# Mutating a nanobody against a Dyadobacter RelE/ParE family toxin

The target was a type II toxin-antitoxin system RelE/ParE family toxin from Dyadobacter.

Target sequence: MALYNILLLKTAEIELNESYEWYEKQKVGLGNNFIGAISSCLSSIAGNPYKYSKRYGYELRFAPVLVFPFIIAYRAIKDDRVIHIVSIFHTSRNPKKFFS

Starting nanobody (VHH), numbered sequentially along the chain: QVQLVESGGGVVQTGDSLMLSCTVSGHTSSVRIVGWFRQTPRKQREFVAAIIYGAGRTIYGNSVKGRFTVSRDNAKNMVYLRMNSLKPEDTAVYFCAVKLRFSFEVHEEEKYDYWGQGTQVTVSS

Here is the predicted structure of the unmutated complex.
């Protein structure tokens, strides 16, 4: 079974790098642990893109990141076998902003 | 500003192994990804391998998967490309390059921020 390819959309790329910098500023090495957790979550998504149910009928799915209080918002594009990573955001943020 | 120097190239025989080194200097704390590319006179530059800092995730081009290994020595600011079971078609100038932002799309040479000068690898029959 072919795995889906991961594509970080612009917002997600910015958020990933900003969060990395924030964690690394808190403690040397913590940003690296964060990137590890994100990478593991992305691998899990690529292996089973439909594991998490769509929310609100918008084709958007939400995967929790292990250990860190973050969620990955994504869409699986079946025809191209690609996953668009829409956002990587802290769990205290309101997901409704993705629909505005 | 980041500087990259490749080393370890040379002339070897088919079936041999060779290890290339990429020494990363300057503002090394900004580096997020190191990629290896290769260039032959007849073809466009080809993605070989990359290592994503932090998690240590490695990604390989199809033509080298299973034969090449990329690794990192964080203490020395060095990245290695270990090349096993070399073939004449591996003959190329090998370049290391860096990205200053994390991403998982590592194949696109135009998205790399800094490049080394390259080291020649020649694989004889």
């Amino acid at each position: 079974m072919a795995l889906y390819n991961i594509l970080l959309l612009k917002t997600a790329e910015i958020e990933l790098n900003e969060s990395y910098e924030w964690y690394e500023k808190q403690k040397v090495g913590l940003g690296n642990n964060f990137i590890g957790a994100i990478s593991s979550c992305l691998s899990s998504i690529a292996g089973n893109p439909y594991k998490y149910s769509k929310r609100y009928g918008y084709e958007l799915r939400f995967a929790p990141v292990l250990v860190f209080p973050f969620i990955i918002a994504y869409r699986a594009i079946k025809d191209d076998r690609v996953i668009h990573i829409v956002s990587i955001f802290h769990t205290s943020r309101n997901p409704k902003k993705f629909f505005s | 500003q980041v500087q990259l120097v490749e080393s370890g190239g040379g002339v070897v025989q088919t079936g041999d192994s060779l290890m290339l080194s990429c020494t990363v200097s300057g503002h090394t704390s900004s580096v997020r990804i190191v990629g290896w590319f290769r260039q032959t006179p007849r073809k466009q530059r080809e993605f070989v391998a990359a290592i994503i800092y932090g998690a240590g995730r490695t990604i390989y081009g199809n033509s080298v998967k299973g034969r090449f290994t990329v690794s990192r020595d964080n203490a020395k600011n060095m990245v290695y490309l270990r090349m096993n079971s070399l073939k004449p078609e591996d003959t190329a100038v090998y370049f290391c390059a860096v990205k200053l932002r994390f991403s998982f799309e590592v194949h696109e040479e135009e998205k790399y921020d800094y490049w080394g000068q390259g080291t020649q690898v020649t694989v004889s029959s």

All structures and binding effects described here came from computation, and none was measured.

## Round 1: p.Phe102Ile

The binder mutation p.Phe102Ile was predicted to weaken binding greatly, so the starting design remained the reference, the best design so far.

In CDR3, Phe102 had rested against target Leu16, Asn17, Tyr20 and Ile35. Isoleucine kept the backbone hydrogen bond to target Asn17 but lost the packing against Leu16 and Asn17, while binder Ala55 came away from target Ile35. The smaller side chain probably covered this patch less well in the starting loop.

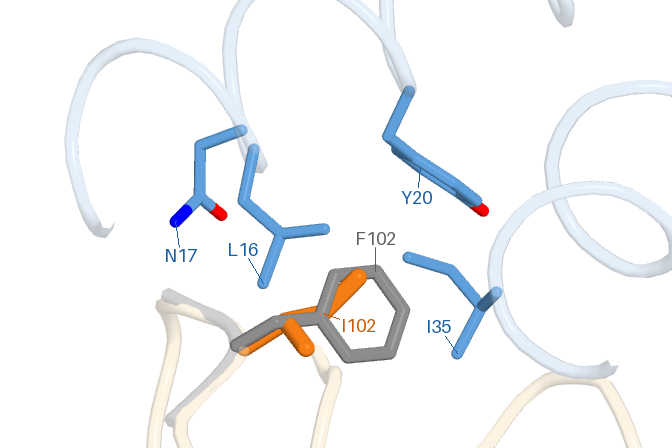
Binder p.Phe102Ile, with the old side chain in gray, the new one in orange, and target Leu16, Asn17, Tyr20 and Ile35 in blue. These views use one predicted model apiece and draw its polar contacts as dashes; the text counts only contacts that most of the models share.

## Round 2: p.Gly54Ser

Introducing p.Gly54Ser into the binder lowered its predicted affinity, and the mutation was dropped.

Gly54 in CDR2 had only grazed target Asn32, whereas serine lay against both Asn32 and Ile35. Binder Arg57 also reached target Ser39, but binder Ala55 lost target Ile35. That nonpolar contact may have been worth more than the new ones.

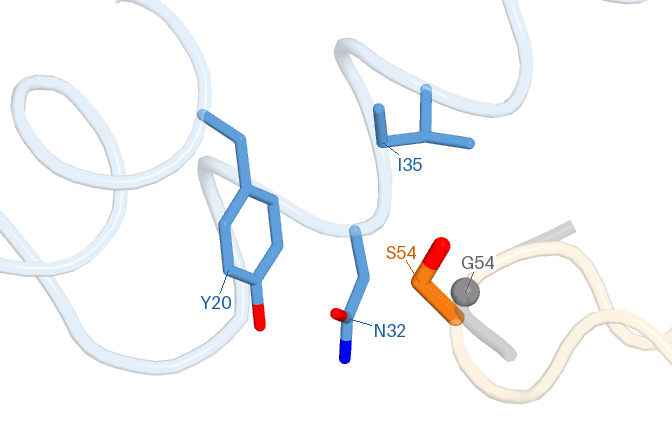
Binder p.Gly54Ser beside target Tyr20, Asn32 and Ile35.

## Round 3: p.Glu105Asn

Scoring of p.Glu105Asn placed it above the reference in predicted binding, and it was carried forward.

Glu105 in CDR3 had leaned on Leu7 in a target strand. Asparagine kept that contact, extended it to target Leu8 and formed a hydrogen bond to the Leu8 backbone. An amide can donate as well as accept hydrogen bonds, which plausibly suited an exposed strand backbone better than a longer, charged carboxylate did.

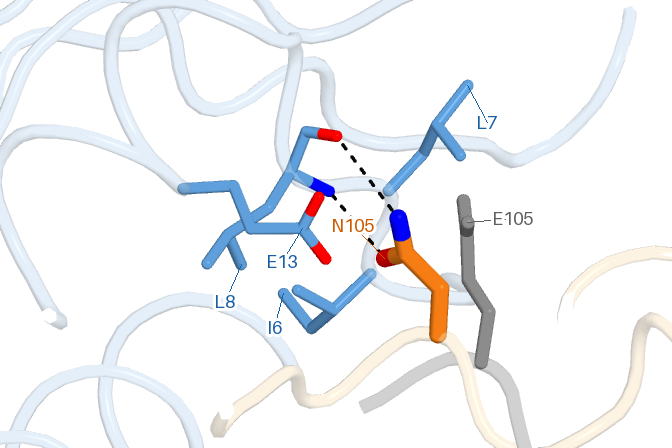
Binder p.Glu105Asn with target Ile6, Leu7, Leu8 and Glu13.

## Round 4: p.Arg101Lys, p.Phe102Ile, p.Phe104Trp

The modelled effect of p.Arg101Lys, p.Phe102Ile and p.Phe104Trp on binding, judged against the reference, was an improvement. All three CDR3 mutations were kept.

Binder Phe104 had sat among target Leu8, Leu16, Ile38, Ser39 and Leu42, a mostly hydrophobic site spanning strand and helices. Tryptophan traded Leu8 for target Ile6 and held the rest, perhaps filling the site better with its larger ring. Binder Lys101 and Ile102 reproduced their predecessors' contacts, while binder Asn105 lost target Leu7.

No single mutation could be credited from this round. Notably, p.Phe102Ile had been costly alone, so either its new neighbours accommodated it or their gains outweighed it.

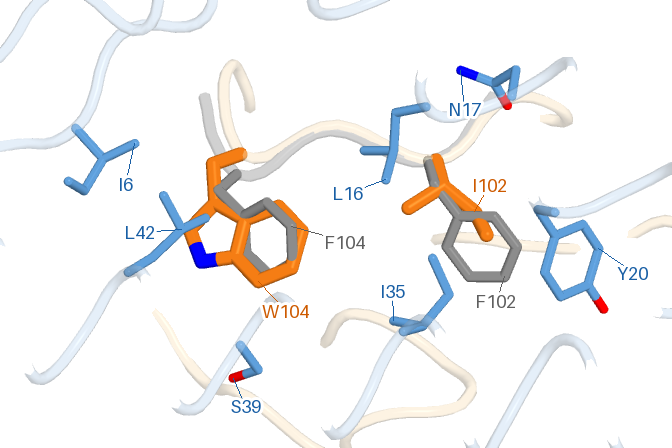
Binder p.Phe104Trp and p.Phe102Ile among target Ile6, Leu16, Tyr20, Ile35 and Leu42.

## Round 5: p.Lys101Arg, p.Ile102Phe, p.Trp104Leu, p.Asn105Arg

If the binder took on p.Lys101Arg, p.Ile102Phe, p.Trp104Leu and p.Asn105Arg, its engagement with the target was expected to be impaired. The reference stood.

Binder positions 101 and 102 returned to their starting residues with broadly similar contacts. Leu104, however, reached only target Ile6, and Arg105 gave up the hydrogen bond to target Leu8. Binder Ser103 also lost its packing against target Glu13. New hydrogen bonds from binder Arg57 to target Ser39 apparently could not offset these losses.

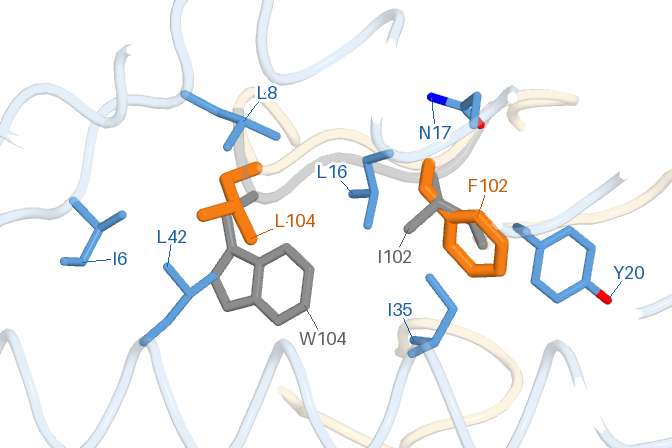
Binder p.Ile102Phe and p.Trp104Leu with target Ile6, Leu8, Leu16, Tyr20 and Ile35.

## Round 6: p.Trp104Phe

On its own, p.Trp104Phe weakened computed binding, so tryptophan stayed.

Phenylalanine touched target Leu8 in place of Ile6 and retained Leu16, Ile38, Ser39 and Leu42. Contacts even appeared elsewhere: target Glu13 gained a salt bridge from binder Lys99 and a hydrogen bond from binder Asn105, and binder Ile102 settled against target Asn17. The contacts alone therefore did not explain the drop, but this reversal isolated a benefit of tryptophan, possibly its greater buried surface.

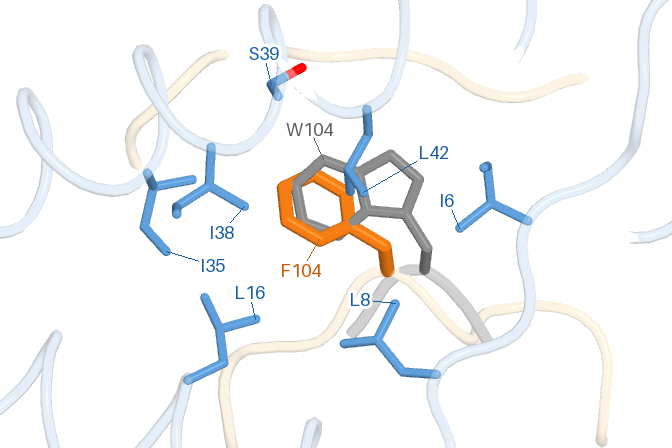
Binder p.Trp104Phe amid target Ile6, Leu8, Leu16, Ile38, Ser39 and Leu42.

## Round 7: p.Ala55Ile, p.Lys101Asn, p.Ile102Met

Introducing p.Ala55Ile, p.Lys101Asn and p.Ile102Met sharply lowered predicted affinity, and none was retained.

In the reference, binder Ala55 and Ile102 shared target Ile35, and binder Lys101 lay along target Asn17. The variant could not be placed reliably on the target, leaving its contacts unknown. Shortening residue 101 or making 102 more flexible might have loosened CDR3.

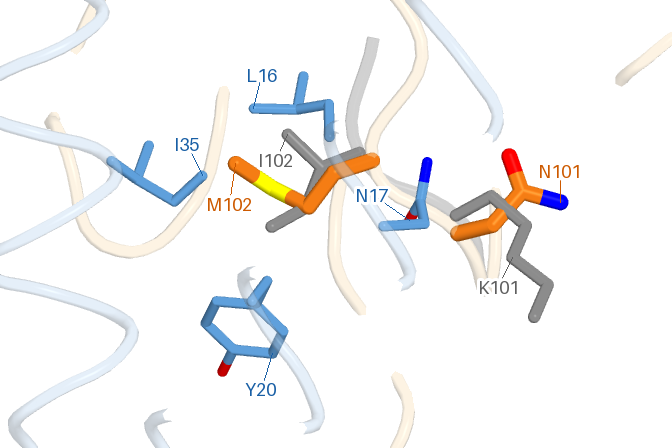
Binder p.Ile102Met and p.Lys101Asn, overlaid on the reference pose, near target Leu16, Asn17, Tyr20 and Ile35.

## Round 8: p.Arg32Lys, p.Gly54Ser, p.Lys101Asn, p.Asn105Leu

Scoring put the combination of p.Arg32Lys, p.Gly54Ser, p.Lys101Asn and p.Asn105Leu far below the reference in predicted binding. It was discarded.

No dependable binding geometry emerged. Arg32 in CDR1 had rested on target Tyr20 and formed a salt bridge with target Glu21, and lysine offered the same charge with less reach. Leucine at binder position 105 had no side-chain group to hydrogen-bond with the target strand, and p.Gly54Ser had already been unfavorable alone. Any of these could have contributed.

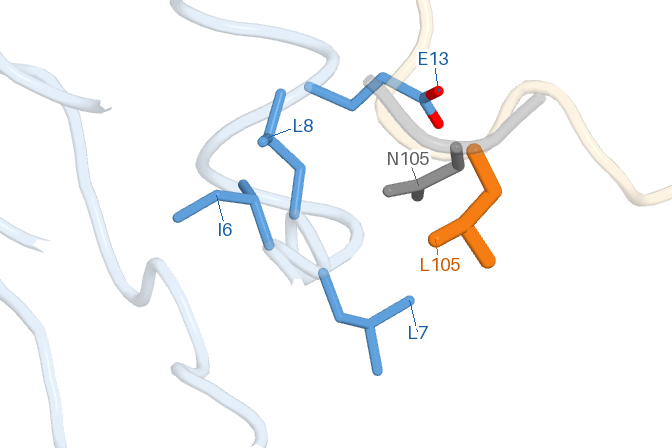
Binder p.Asn105Leu, superimposed on the reference pose, with target Ile6, Leu7, Leu8 and Glu13.

## Round 9: p.Gly54Gln, p.Arg57Gln, p.Ile102Trp, p.Asn105Lys

The predicted effect of p.Gly54Gln, p.Arg57Gln, p.Ile102Trp and p.Asn105Lys was a large reduction in binding, leaving the reference unchanged.

Binder Gly54 and Arg57 had only brushed the target, whereas binder Ile102 and Asn105 had both packed and hydrogen-bonded. Replacing the short amide at 105 with a long cation was one plausible cause and added bulk at 102 another, but the modelled complex was too uncertain to tell.

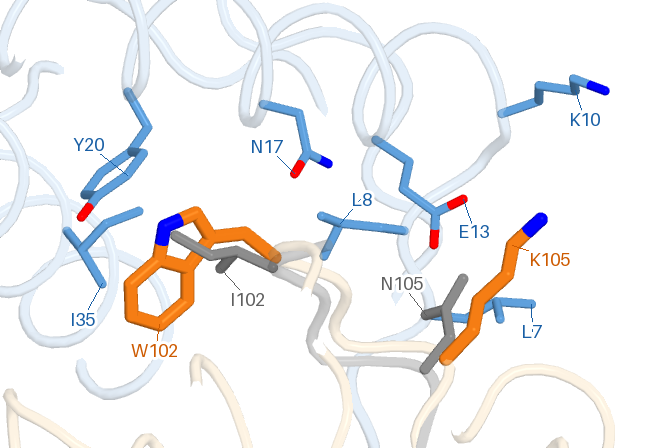
Binder p.Ile102Trp and p.Asn105Lys alongside target Leu7, Leu8, Glu13, Asn17, Tyr20 and Ile35.

## Round 10: p.Asn105Gly

With p.Asn105Gly, the binder's engagement was expected to be severely impaired, and asparagine was kept.

This mutation removed the side chain that had nestled against target Leu8 and bonded to its backbone, and that alone left the binder without a convincing placement. Glycine may also have made CDR3 more mobile. Together with round 3, the result pointed to binder Asn105 as an anchor.

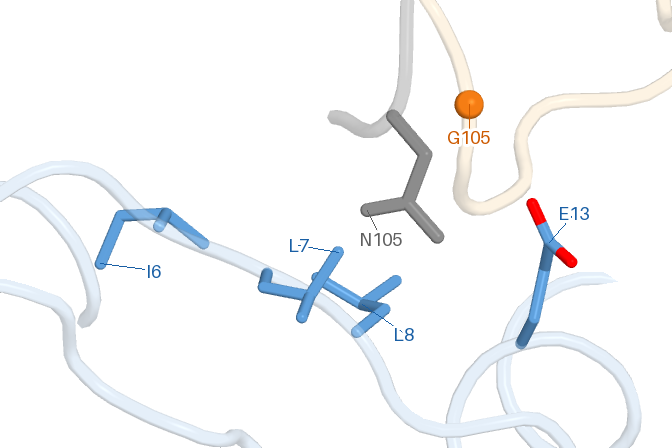
Binder p.Asn105Gly, laid over the reference pose, next to target Ile6, Leu7, Leu8 and Glu13.

## Round 11: p.Arg32Ser, p.Gly54Lys, p.Ile102Leu, p.Ser103Gly

Together, p.Arg32Ser, p.Gly54Lys, p.Ile102Leu and p.Ser103Gly greatly weakened modelled binding and were set aside.

Serine at binder position 32 could not form the salt bridge to target Glu21, and glycine at 103 in CDR3 lacked the hydroxyl available for bonding to target Glu13. Losing partners for both glutamates was a reasonable explanation, though there was no trustworthy structure to check it against.

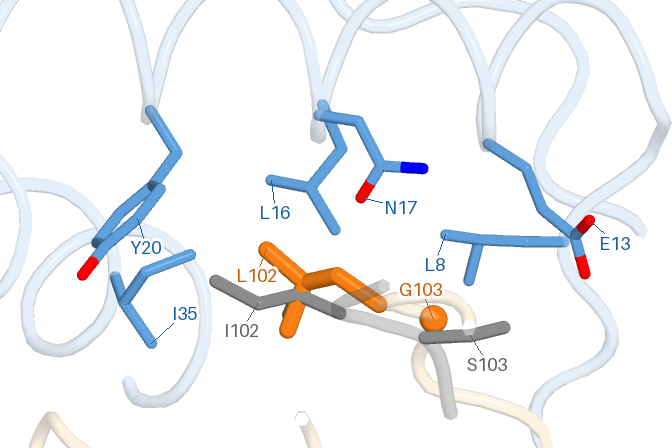
Binder p.Ile102Leu and p.Ser103Gly with target Glu13, Leu16, Asn17, Tyr20 and Ile35.

## Round 12: p.Arg32Phe, p.Tyr53Glu, p.Gly54Ser, p.Ser103Ile

Introducing p.Arg32Phe, p.Tyr53Glu, p.Gly54Ser and p.Ser103Ile cut predicted affinity steeply, so the reference held.

The variant's position on the target was unresolved. Nonpolar side chains at binder positions 32 and 103 would presumably have been poor partners for target Glu21 and Glu13. In CDR2, Glu53 also put a charge where tyrosine had skimmed the target's hydrophobic Ile35.

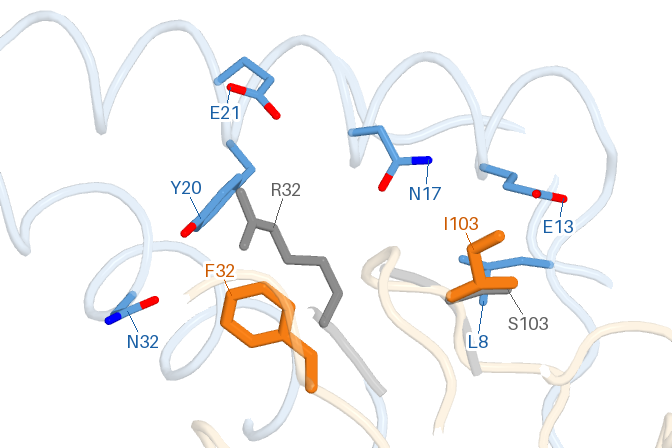
Binder p.Ser103Ile and p.Arg32Phe near target Glu13, Asn17, Tyr20 and Glu21.

## Round 13: p.Arg32His, p.Tyr53Asp, p.Arg57Tyr, p.Ser103Pro

Scoring of p.Arg32His, p.Tyr53Asp, p.Arg57Tyr and p.Ser103Pro placed their computed binding well below the reference, a large loss, and they went no further.

Again, no credible complex was obtained. Histidine, shorter and mostly neutral, was an unlikely substitute for binder Arg32 opposite target Glu21. Proline at binder position 103 removed the hydroxyl near target Glu13 and may have distorted the loop.

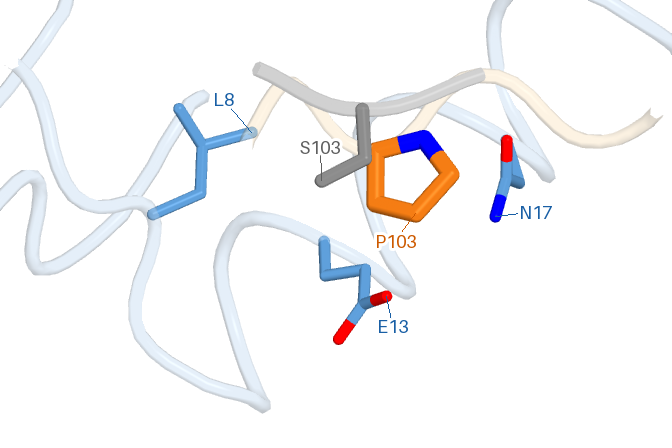
Binder p.Ser103Pro beside target Leu8, Glu13 and Asn17.

## Round 14: p.Ala55Ile, p.Arg57Glu, p.Ser103Thr, p.Glu109Pro

Judged against the reference, the predicted effect of p.Ala55Ile, p.Arg57Glu, p.Ser103Thr and p.Glu109Pro was an improvement in binding. This variant became the reference.

In CDR2, Ile55 offered target Ile35 a larger nonpolar surface, and Glu57 hydrogen-bonded to target Ser39, which arginine had scarcely reached. In CDR3, Thr103 preserved serine's packing and hydrogen bond with target Glu13. Position 109 made no lasting target contact before or after, so any effect of proline was probably on loop shape.

Binder Trp104 also exchanged target Ile6 for Leu8 and Ile35, and binder Asn105 gained a hydrogen bond to target Glu13. The benefit could not be assigned to any one mutation.

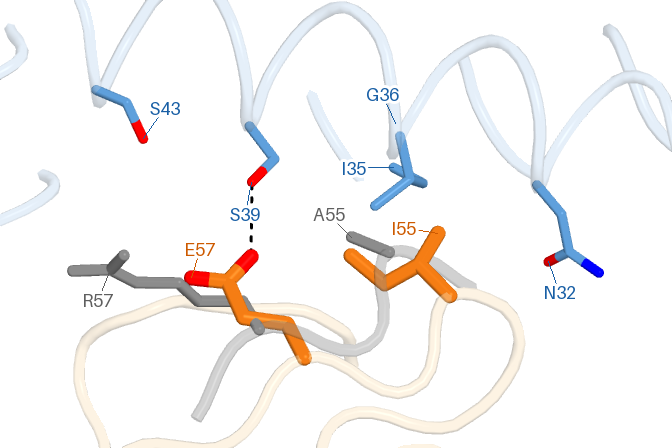
Binder p.Ala55Ile and p.Arg57Glu with target Asn32, Ile35, Gly36, Ser39 and Ser43.

## Round 15: p.Ile55Val, p.Ile102Leu, p.Trp104Phe

If the binder took on p.Ile55Val, p.Ile102Leu and p.Trp104Phe, its engagement was predicted to be heavily impaired. The set was not adopted.

Binder Val55 and Leu102 kept the same target partners, but Phe104 lost target Ile35 and Ile38. The smaller ring was a likely contributor given round 6, although subtler changes in fit at the other two positions could have added to the cost.

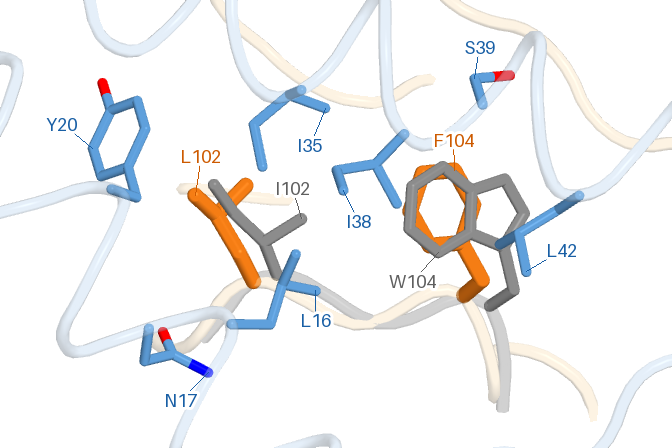
Binder p.Trp104Phe and p.Ile102Leu among target Leu16, Tyr20, Ile35, Ile38 and Leu42.

## Round 16: p.Trp104Ile

The single mutation p.Trp104Ile weakened predicted binding by a wide margin and was rejected.

Isoleucine touched only Ile6 and Leu8 on the target strand, losing the helical residues Leu16, Ile35, Ile38, Ser39 and Leu42. Extra packing elsewhere, including binder Arg32 against target Tyr20, did not compensate. Like leucine in round 5, it seemed too small to span the site.

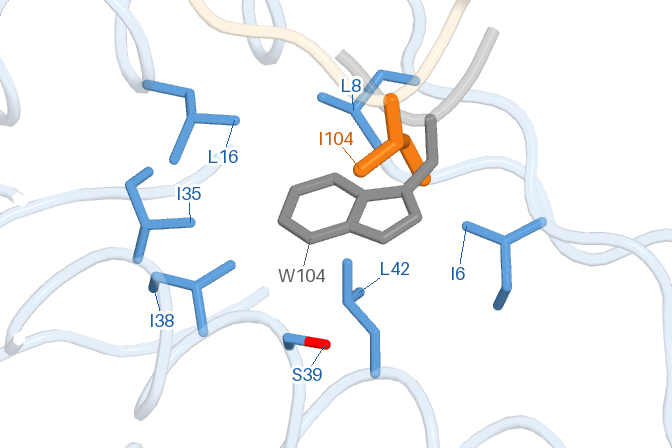
Binder p.Trp104Ile with target Ile6, Leu8, Leu16, Ile35, Ile38 and Leu42.

## Round 17: p.Lys101Gln, p.Ile102Trp, p.Trp104Met

Introducing p.Lys101Gln, p.Ile102Trp and p.Trp104Met greatly lowered computed affinity, and the reference was retained.

Binder Lys101 had by now formed a salt bridge with target Glu13, which neutral glutamine replaced with packing against target Asn17. Binder Trp102 added packing with target Leu16 and Asn17, but binder Met104 lost target Leu16, Ile35 and Ile38. A large ring at 102 apparently could not make up for the changes on either side.

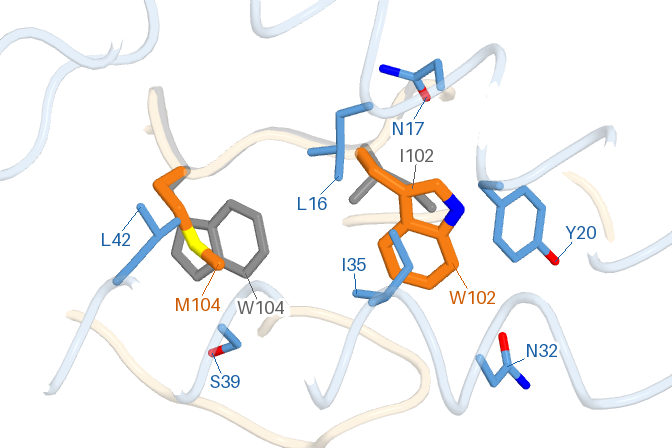
Binder p.Trp104Met and p.Ile102Trp near target Leu16, Asn17, Tyr20, Ile35 and Leu42.

## The final design and what the predictions favored

The best design came from round 14, with predicted binding far better than at the start and a confidently modelled interface. It carried p.Ala55Ile, p.Arg57Glu, p.Arg101Lys, p.Phe102Ile, p.Ser103Thr, p.Phe104Trp, p.Glu105Asn and p.Glu109Pro.

Final sequence: QVQLVESGGGVVQTGDSLMLSCTVSGHTSSVRIVGWFRQTPRKQREFVAAIIYGIGETIYGNSVKGRFTVSRDNAKNMVYLRMNSLKPEDTAVYFCAVKLKITWNVHEPEKYDYWGQGTQVTVSS

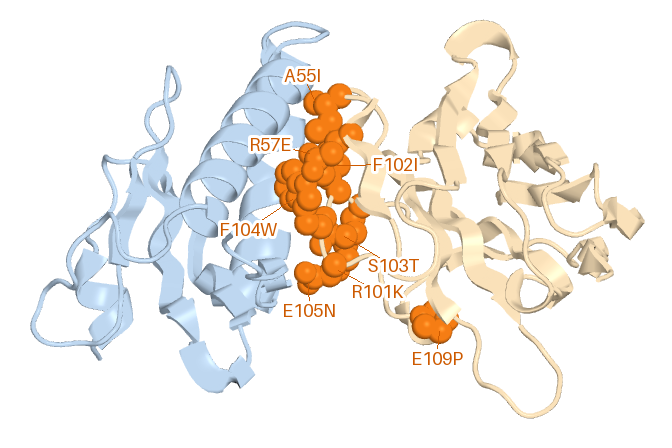
The whole final complex, with the target in pale blue, the binder in pale orange and side chains that differ from the start as orange spheres.

The clearest preferences, backed by single mutations, lay in the binder's CDR3. At 104 the predictions favored tryptophan, large enough to reach from target Leu8 across to Leu16, Ile35, Ile38 and Leu42. At 105 they favored asparagine, a short amide hydrogen-bonded to the backbone of target Leu8.

Support for the surrounding positions came mostly from combined mutations and was less certain. The favored binder met target Glu21 with Arg32, and target Glu13 with a cation at 101 and a small hydroxyl side chain at 103. It set a nonpolar residue at 55 against target Ile35 and a hydrogen-bonding one at 57 against target Ser39. Binder position 102 covered target Tyr20 and Ile35 with a hydrophobic side chain and bonded to target Asn17 through its backbone, though isoleucine there was accepted only alongside other mutations.

The predictions argued against shrinking binder Trp104, replacing Asn105 or putting serine in place of Gly54, and more tentatively against removing the binder's charged and polar partners for the target's glutamates.